The starting design is a nanobody that sits against a mostly helical face of a bacterial MerR family transcriptional regulator, using its CDR loops and part of its framework. All structures here are modeled, so read every change in binding as a prediction rather than a measurement.

Target: MSVIVKKLYYSISEVCEMTQLKQYVLRYWENEFDILQPSKNRSGNRIYTKEDIENILVIKRLLYDEKYTIEGAKKVLSEEESHATIQTETDTIQLFREIKSDIMSIIKDLK

Starting nanobody: EVQLVESGGGQVETGGSLRLSCQASGSTDSILEMAWFRQRPGKEREFVATILELSGRTTYGSSVKGRFTISRDNAKSTVYLQMNSLKPEDTAVYYCYAKLMYGESWGQGTQVTVSS

The two are predicted to dock like this:
Amino acid sequence: MSVIVKKLYYSISEVCEMTQLKQYVLRYWENEFDILQPSKNRSGNRIYTKEDIENILVIKRLLYDEKYTIEGAKKVLSEEESHATIQTETDTIQLFREIKSDIMSIIKDLK
Amino acid sequence: EVQLVESGGGQVETGGSLRLSCQASGSTDSILEMAWFRQRPGKEREFVATILELSGRTTYGSSVKGRFTISRDNAKSTVYLQMNSLKPEDTAVYYCYAKLMYGESWGQGTQVTVSS
Repeated sequence: MSVIVKKLYYSISEVCEMTQLKQYVLRYWENEFDILQPSKNRSGNRIYTKEDIENILVIKRLLYDEKYTIEGAKKVLSEEESHATIQTETDTIQLFREIKSDIMSIIKDLK
Repeated sequence: EVQLVESGGGQVETGGSLRLSCQASGSTDSILEMAWFRQRPGKEREFVATILELSGRTTYGSSVKGRFTISRDNAKSTVYLQMNSLKPEDTAVYYCYAKLMYGESWGQGTQVTVSS
């Protein structure tokens, strides 16, 4: 009986086939784009996740279809990252404030 | 193998709205992204909007940003394109597109006509 296991990691060659990009393009984009930072295996070879592949597809869309320059695409991606980071920090701070308030209320009731 | 069927096209006046739908069937687990492209009369096919399967991240062509919205149902079998504030320049055949792990699939297209 065989078990079908979903593949978690992809080689640079597999990603190039999926995305129709050359290896040197992916290596160049790794140097240019912060969102593209694939891990490396024990042998030092790049391994890509589905998230990495999605990020490659986003970069490809911006550069090839929307004709952004590298710097333009970086700016678009950086602005989205900043907004997401700010929102996450705000939500975290609010959660901690609510927990602190609940704890202080419990302490007060123990009087 | 993935099959895509578009619906919702038609004729609408300038400033109007339409909602396109795309039903995916077959090996939908292989889908990495779903997208809409369009081909205006006498023009090459151009990108309109995309939504990524894993993250749900959306990207829009500059000519439609702020007016069009791509979305999907929770089953991820159906993708929608809400087109608001339509202009005569939006007149085109709209194609549903799926990027698979290996290969891609296209729908047959649906005509959208925006009249003055």

Numbering runs sequentially along each chain, not by an antibody scheme. CDR2 wraps around target Glu54: binder Glu53, Leu54 and Ser55 make backbone hydrogen bonds to it, and the serine's hydroxyl joins in. Binder Leu52 and Arg57 rest against target Val58, with the arginine also forming a salt bridge to target Glu80. In CDR1, Leu32 meets target Leu57 and Glu33 pairs with target Arg61. Framework Phe47 covers target Arg61, Asp65 and Glu66, while Lys99, Met101 and Tyr102 of CDR3 gather around target Met18. This design is the first baseline, and substitutions carry forward only when a trial improves on the baseline.

Trial 1 combines L32P, T59D and Y97Q, and is predicted to bind far worse. No reliable pose emerges. Binder Thr59 and Tyr97 only graze the target, whereas Leu32 lies against target Leu57, so a proline distorting CDR1 is a plausible cause, though not an isolated one.

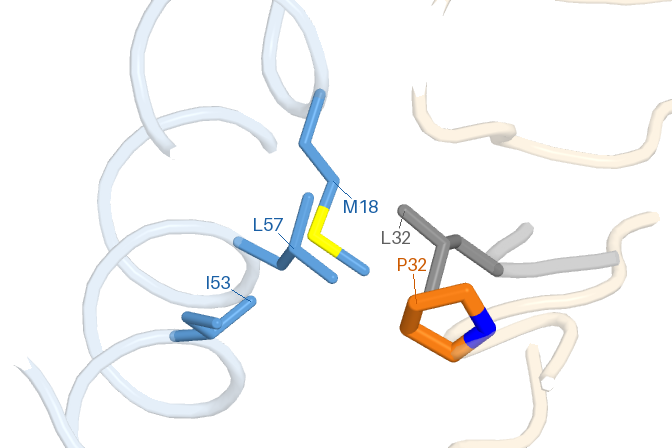
L32P near target Met18, Ile53 and Leu57, with the old side chain gray, the new one orange and target residues blue. The close-ups each come from a single predicted structure, whose polar contacts are dashed; a bond that most other predictions lack is treated as absent in the text.

With K99H and Y102F, trial 2 is predicted to bind worse. Binder His99 preserves the hydrogen bond to the backbone of target Met18, but Phe102 leaves that methionine and keeps only target Glu17. Binder Met101 also loses target Tyr10, suggesting a looser fit for CDR3.

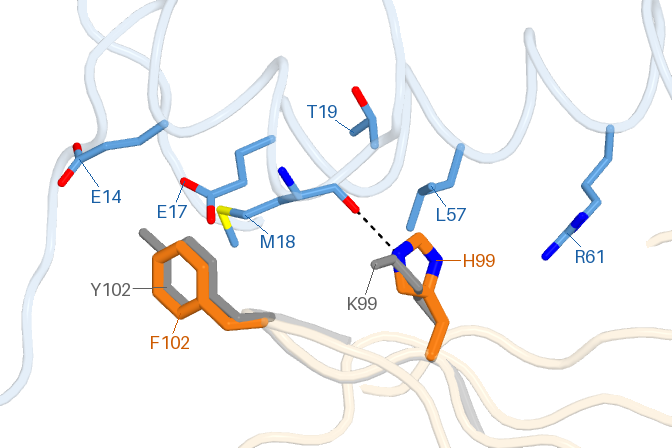
K99H and Y102F beside target Glu14, Glu17 and Met18.

Trial 3 makes L52I, S55T and M101E, and predicted binding is worse. Binder Ile52 keeps the leucine's partners, and Glu101 hydrogen-bonds to target Tyr10. However, binder Thr55 leans on target Glu51, and both it and binder Glu53 lose their hydrogen bonds to target Glu54. That loss may outweigh the packing gained elsewhere.

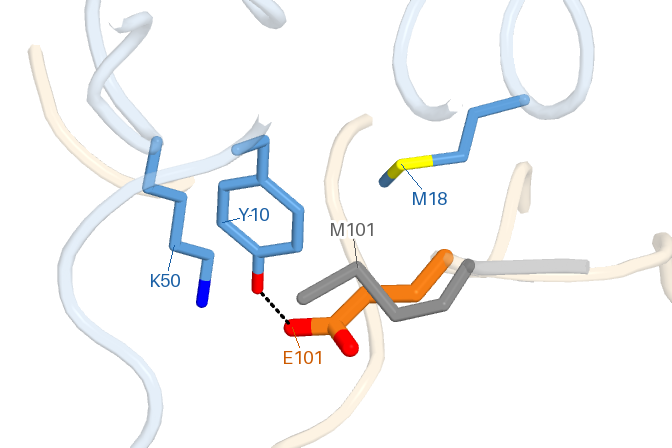
M101E with target Tyr10, Met18 and Lys50.

L54F and Y97F, in trial 4, give a design predicted to bind worse. Binder Phe54 meets target Lys50, Glu51 and Glu54 as the leucine does, and binder position 97 stays peripheral. The contacts do not explain the decline.

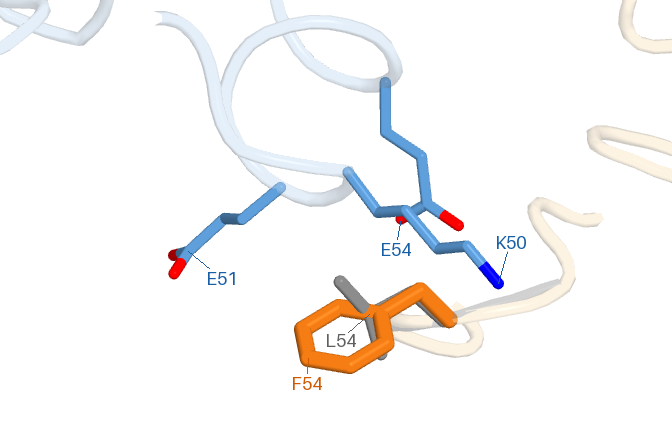
L54F against target Lys50, Glu51 and Glu54, with the old binder laid onto the new pose.

Trial 5 joins L54F to R57Y and Y97D, and is predicted to bind far worse. The complex cannot be placed with confidence. A tyrosine at binder position 57 cannot keep the salt bridge to target Glu80, and binder Asp97 puts a charge where an aromatic ring was; either could contribute.

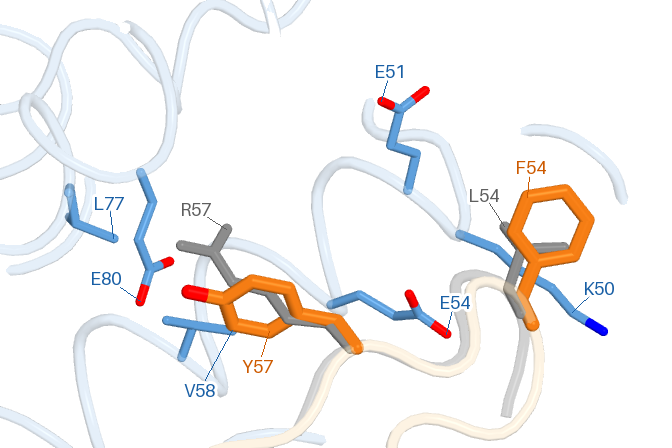
L54F and R57Y laid onto the earlier pose, near target Lys50, Glu54, Val58 and Glu80.

For L52E, L54A and S55G in trial 6, the prediction is far worse binding, with no dependable pose. Together they strip CDR2 of hydrophobic bulk and the serine hydroxyl, and they would set a carboxylate beside target Glu54, where repulsion is likely.

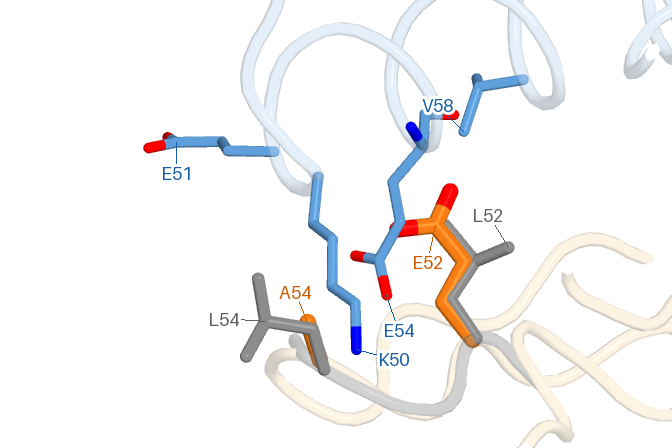
L54A and L52E on the earlier pose, with target Lys50, Glu51, Glu54 and Val58.

Trial 7 pairs L52M with E53D and is predicted to bind better. Binder Met52 retains target Glu54 and Val58, and its longer, flexible chain also reaches target Leu57. Binder Asp53 keeps the backbone hydrogen bond and gains a salt bridge to target Lys50. These gains apparently outweigh the aspartate's closeness to the like charge of target Glu54. Both substitutions enter the baseline.

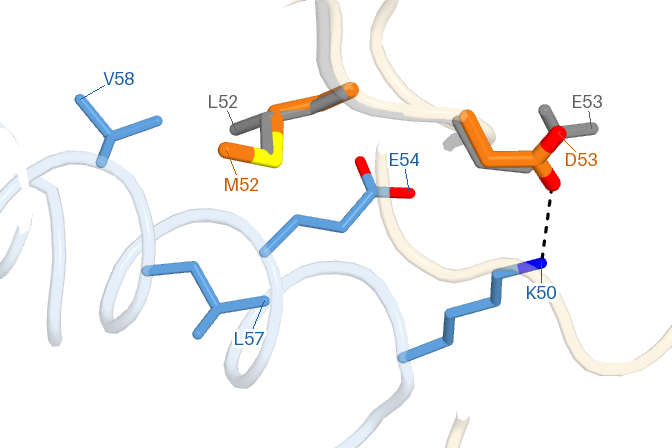
L52M and E53D among target Lys50, Glu54, Leu57 and Val58, with the old binder laid onto the new pose.

Adding S55L and K99N in trial 8 makes predicted binding far worse and leaves the pose uncertain. Leucine has no hydroxyl to offer target Glu54, and asparagine may be too short to reach the backbone of target Met18 as binder Lys99 does.

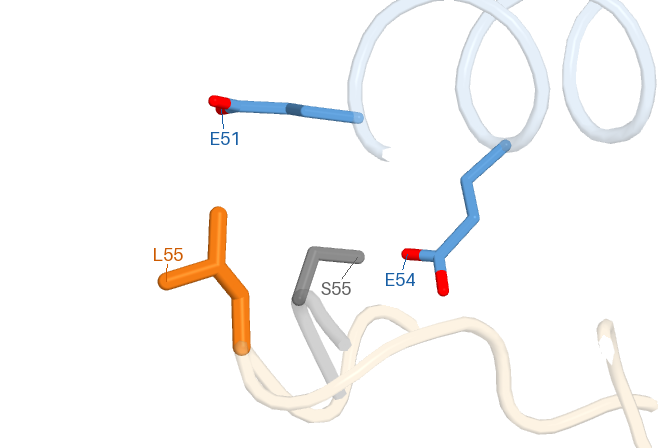
S55L on the earlier pose, beside target Glu51 and Glu54.

Trial 9, M52R with Y97F, is predicted to bind far worse. There is no trustworthy pose to inspect, but the arginine would bring a charge to target Leu57 and Val58, a hydrophobic patch that probably suits methionine better.

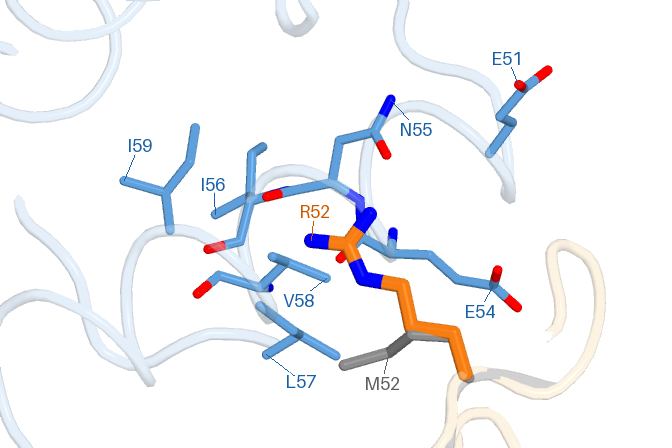
M52R on the earlier pose, facing target Glu54, Leu57 and Val58.

D53S and L54D make up trial 10, which is predicted to bind worse. The salt bridge to target Lys50 moves from binder position 53 to 54, and the backbone hydrogen bonds survive. Yet the leucine's contact with target Glu51 is gone and an acid still lies near target Glu54, so the exchange seems to cost packing without easing repulsion.

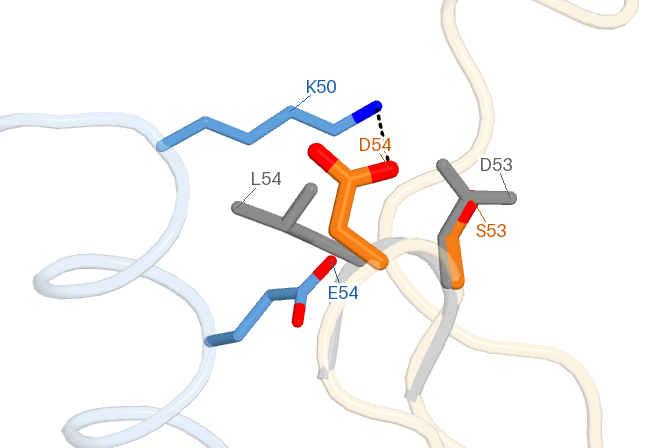
L54D and D53S by target Lys50 and Glu54, with the old binder laid onto the new pose.

Trial 11 introduces L54K, M101Y and Y102N; predicted binding is far worse, and no pose is convincing. Binder Lys54 would sit near the like charge of target Lys50, while both CDR3 substitutions alter side chains that cover target Met18. Their effects cannot be separated.

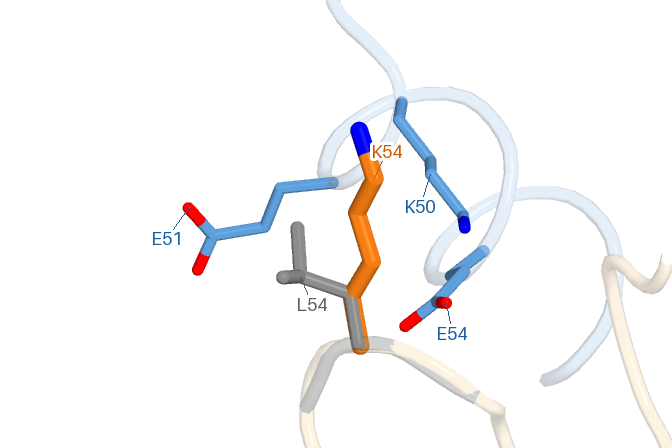
L54K on the earlier pose, near target Lys50, Glu51 and Glu54.

With D53N, S55Y and M101F, trial 12 is predicted to bind far worse. Binder Asn53 loses the salt bridge to target Lys50, and binder Leu54 also parts from that lysine. Binder Tyr55 trades hydrogen bonds with target Glu54 for contact with target Glu51. Although binder Phe101 now reaches target Lys50, that appears poor compensation for the weakened CDR2 network.

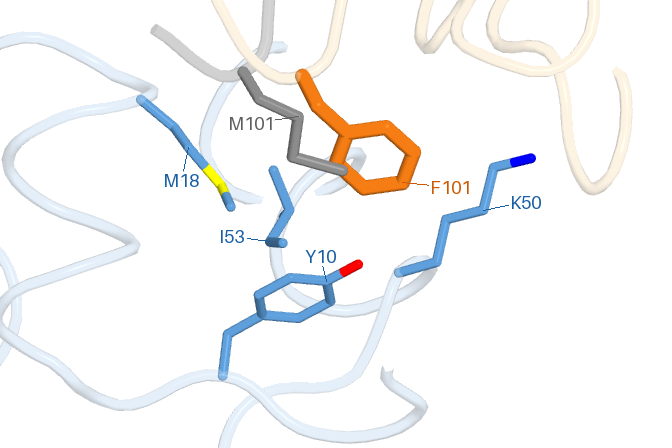
M101F amid target Tyr10, Met18, Lys50 and Ile53.

In trial 13, L54N and Y102A yield far worse predicted binding. Binder Asn54 holds its backbone hydrogen bond but loses target Glu51. Binder Ala102 falls short of target Glu17 and Met18, and binder Met101 slips off target Tyr10. Thinner packing in both loops is the likely cost.

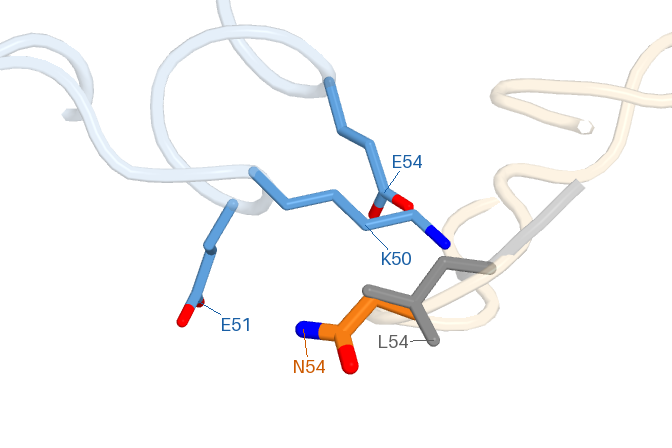
L54N next to target Lys50, Glu51 and Glu54.

Trial 14 brings L54K, T59I and K99L together, and is predicted to bind far worse. The pose shifts. Binder Ile59 adds target Val58 to the threonine's contact with target Leu62, but binder Lys54 loses target Glu51, and Leu99 gives up the hydrogen bond to target Met18 for contact with target Leu57. Binder Leu32 leaves that leucine and Tyr102 loses its partners, suggesting disruption well beyond the substituted sites.

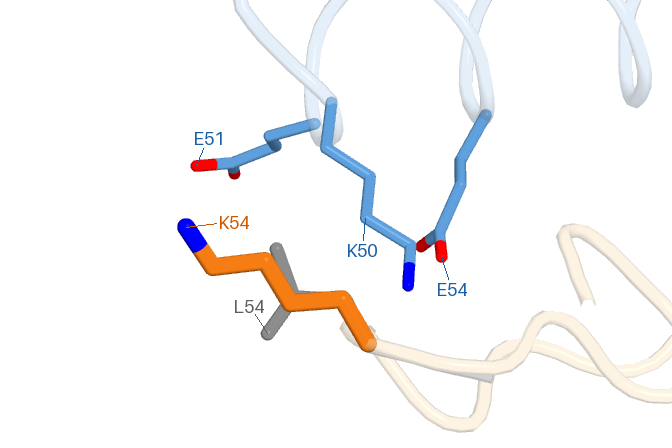
L54K with target Lys50, Glu51 and Glu54.

The D29Q and R57L variant of trial 15 is predicted to bind worse. Binder position 29 loses only a glancing contact with target Lys50. The new binder leucine still lies against target Val58 and Glu80 but cannot form the salt bridge, which may matter when nothing is gained in return.

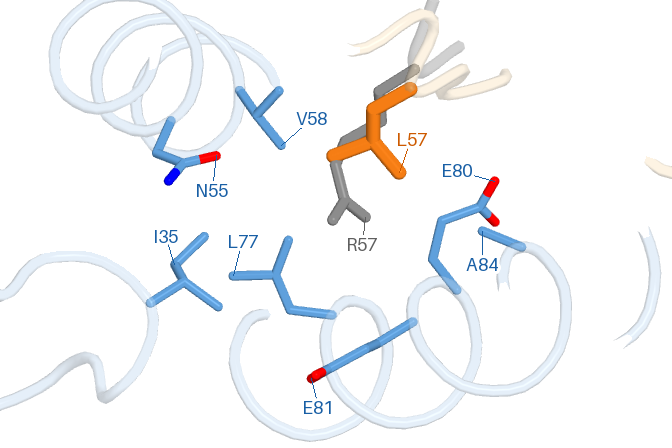
R57L near target Val58, Leu77 and Glu80.

Trial 16 makes M52F and G-for-Tyr substitution Y102G, and predicted binding is worse. Binder Phe52 extends to target Arg61, and CDR1 gains backbone hydrogen bonds to target Lys50. Against that, binder Gly102 abandons target Glu17 and Met18, Phe47 loses target Glu66, and Asp53 fits less closely against target Lys50. The losses seem to prevail.

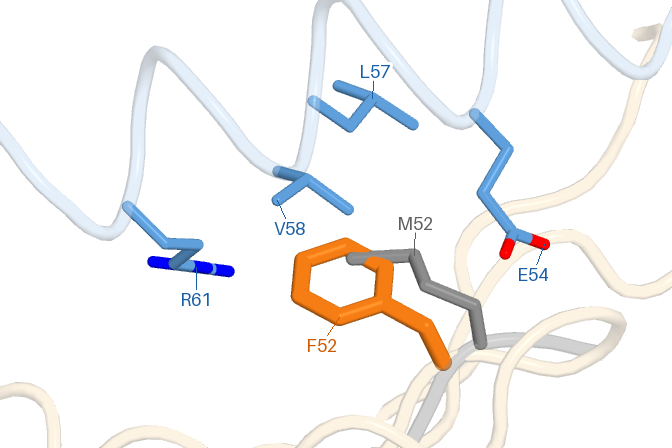
M52F against target Glu54, Leu57, Val58 and Arg61.

Paired with D53E in trial 17, M52F gives a design predicted to bind worse. The ring keeps the methionine's partners, but binder Glu53 loses both the salt bridge to target Lys50 and the backbone hydrogen bond to target Glu54. As in trial 7, the acid's length appears to matter as well as its charge.

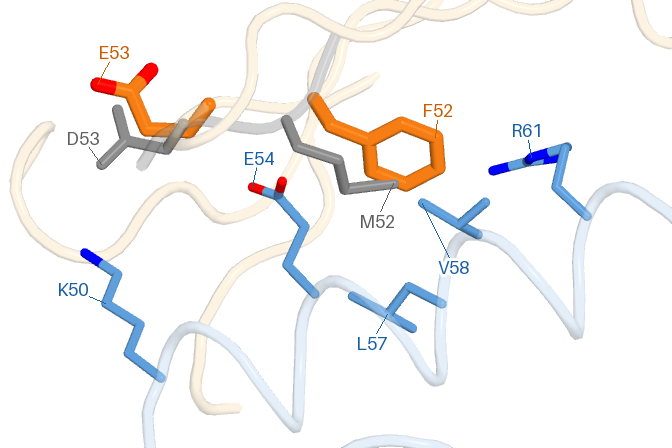
M52F and D53E with target Lys50, Glu54, Leu57 and Val58.

Trial 18 combines L32F, R57S and T59I, and is predicted to bind better. In the baseline, binder Leu32 touches target Lys50, Ile53 and Leu57; phenylalanine gives up the last but reaches target Tyr10 and Met18. Binder Ile59 spreads from target Leu62 onto Val58 and Arg61. This broader hydrophobic coverage plausibly pays for losing the salt bridge to target Glu80 and the contacts of binder Tyr102. All three substitutions join the baseline.

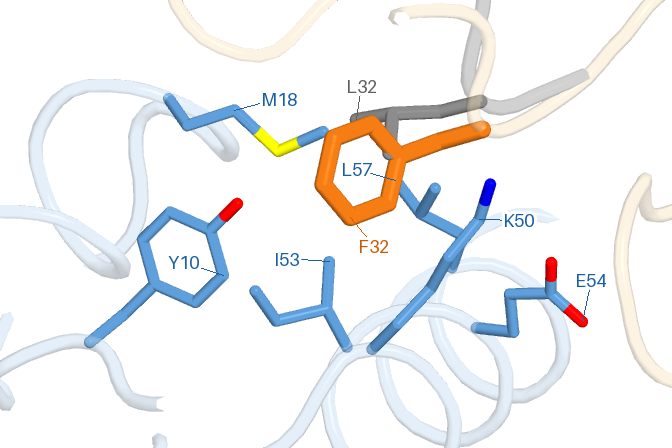
L32F among target Tyr10, Met18, Lys50, Ile53 and Leu57.

With S55G and the reversion I59T, trial 19 is predicted to bind worse. Binder Gly55 keeps the backbone hydrogen bond to target Glu54 but lacks the hydroxyl, and binder Thr59 withdraws from target Val58 and Arg61 to Leu62 alone. Either loss could account for the result.

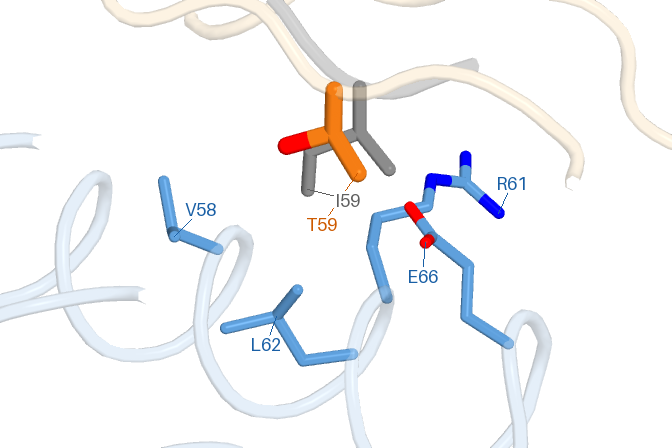
I59T beside target Val58, Arg61 and Leu62.

The best design overall is that of trial 18. It carries L32F, L52M, E53D, R57S and T59I, has a confidently modeled interface, and is predicted to bind far better than the start.

Final nanobody: EVQLVESGGGQVETGGSLRLSCQASGSTDSIFEMAWFRQRPGKEREFVATIMDLSGSTIYGSSVKGRFTISRDNAKSTVYLQMNSLKPEDTAVYYCYAKLMYGESWGQGTQVTVSS

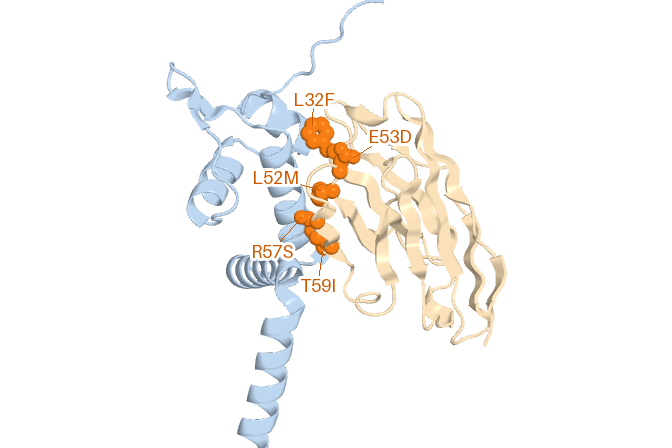
The final complex, with the target pale blue, the binder pale orange and side chains that differ from the start as orange spheres.

The predictions favor a binder that surrounds target Glu54 with hydrogen bonds and covers the hydrophobic surface on either side. In CDR2, that means a flexible methionine at 52, a short acid at 53 for target Lys50, leucine at 54 and a small hydroxyl at 55. An aromatic ring at binder position 32 suits the patch around target Tyr10 and Met18, and isoleucine at 59 suits target Val58 and Leu62. Binder Glu33 and Phe47 hold target Arg61, while Lys99 and Met101 hold target Met18. The contacts of binder Arg57 and Tyr102 appear expendable when packing improves elsewhere.

The predictions disfavor variants with a charge at binder position 52, proline at 32, or replacements for Leu54, Ser55, Lys99 or Met101. Because the substitutions come in groups, these preferences are inferences, but they point toward preserving the polar network of CDR2 and extending hydrophobic contact around it.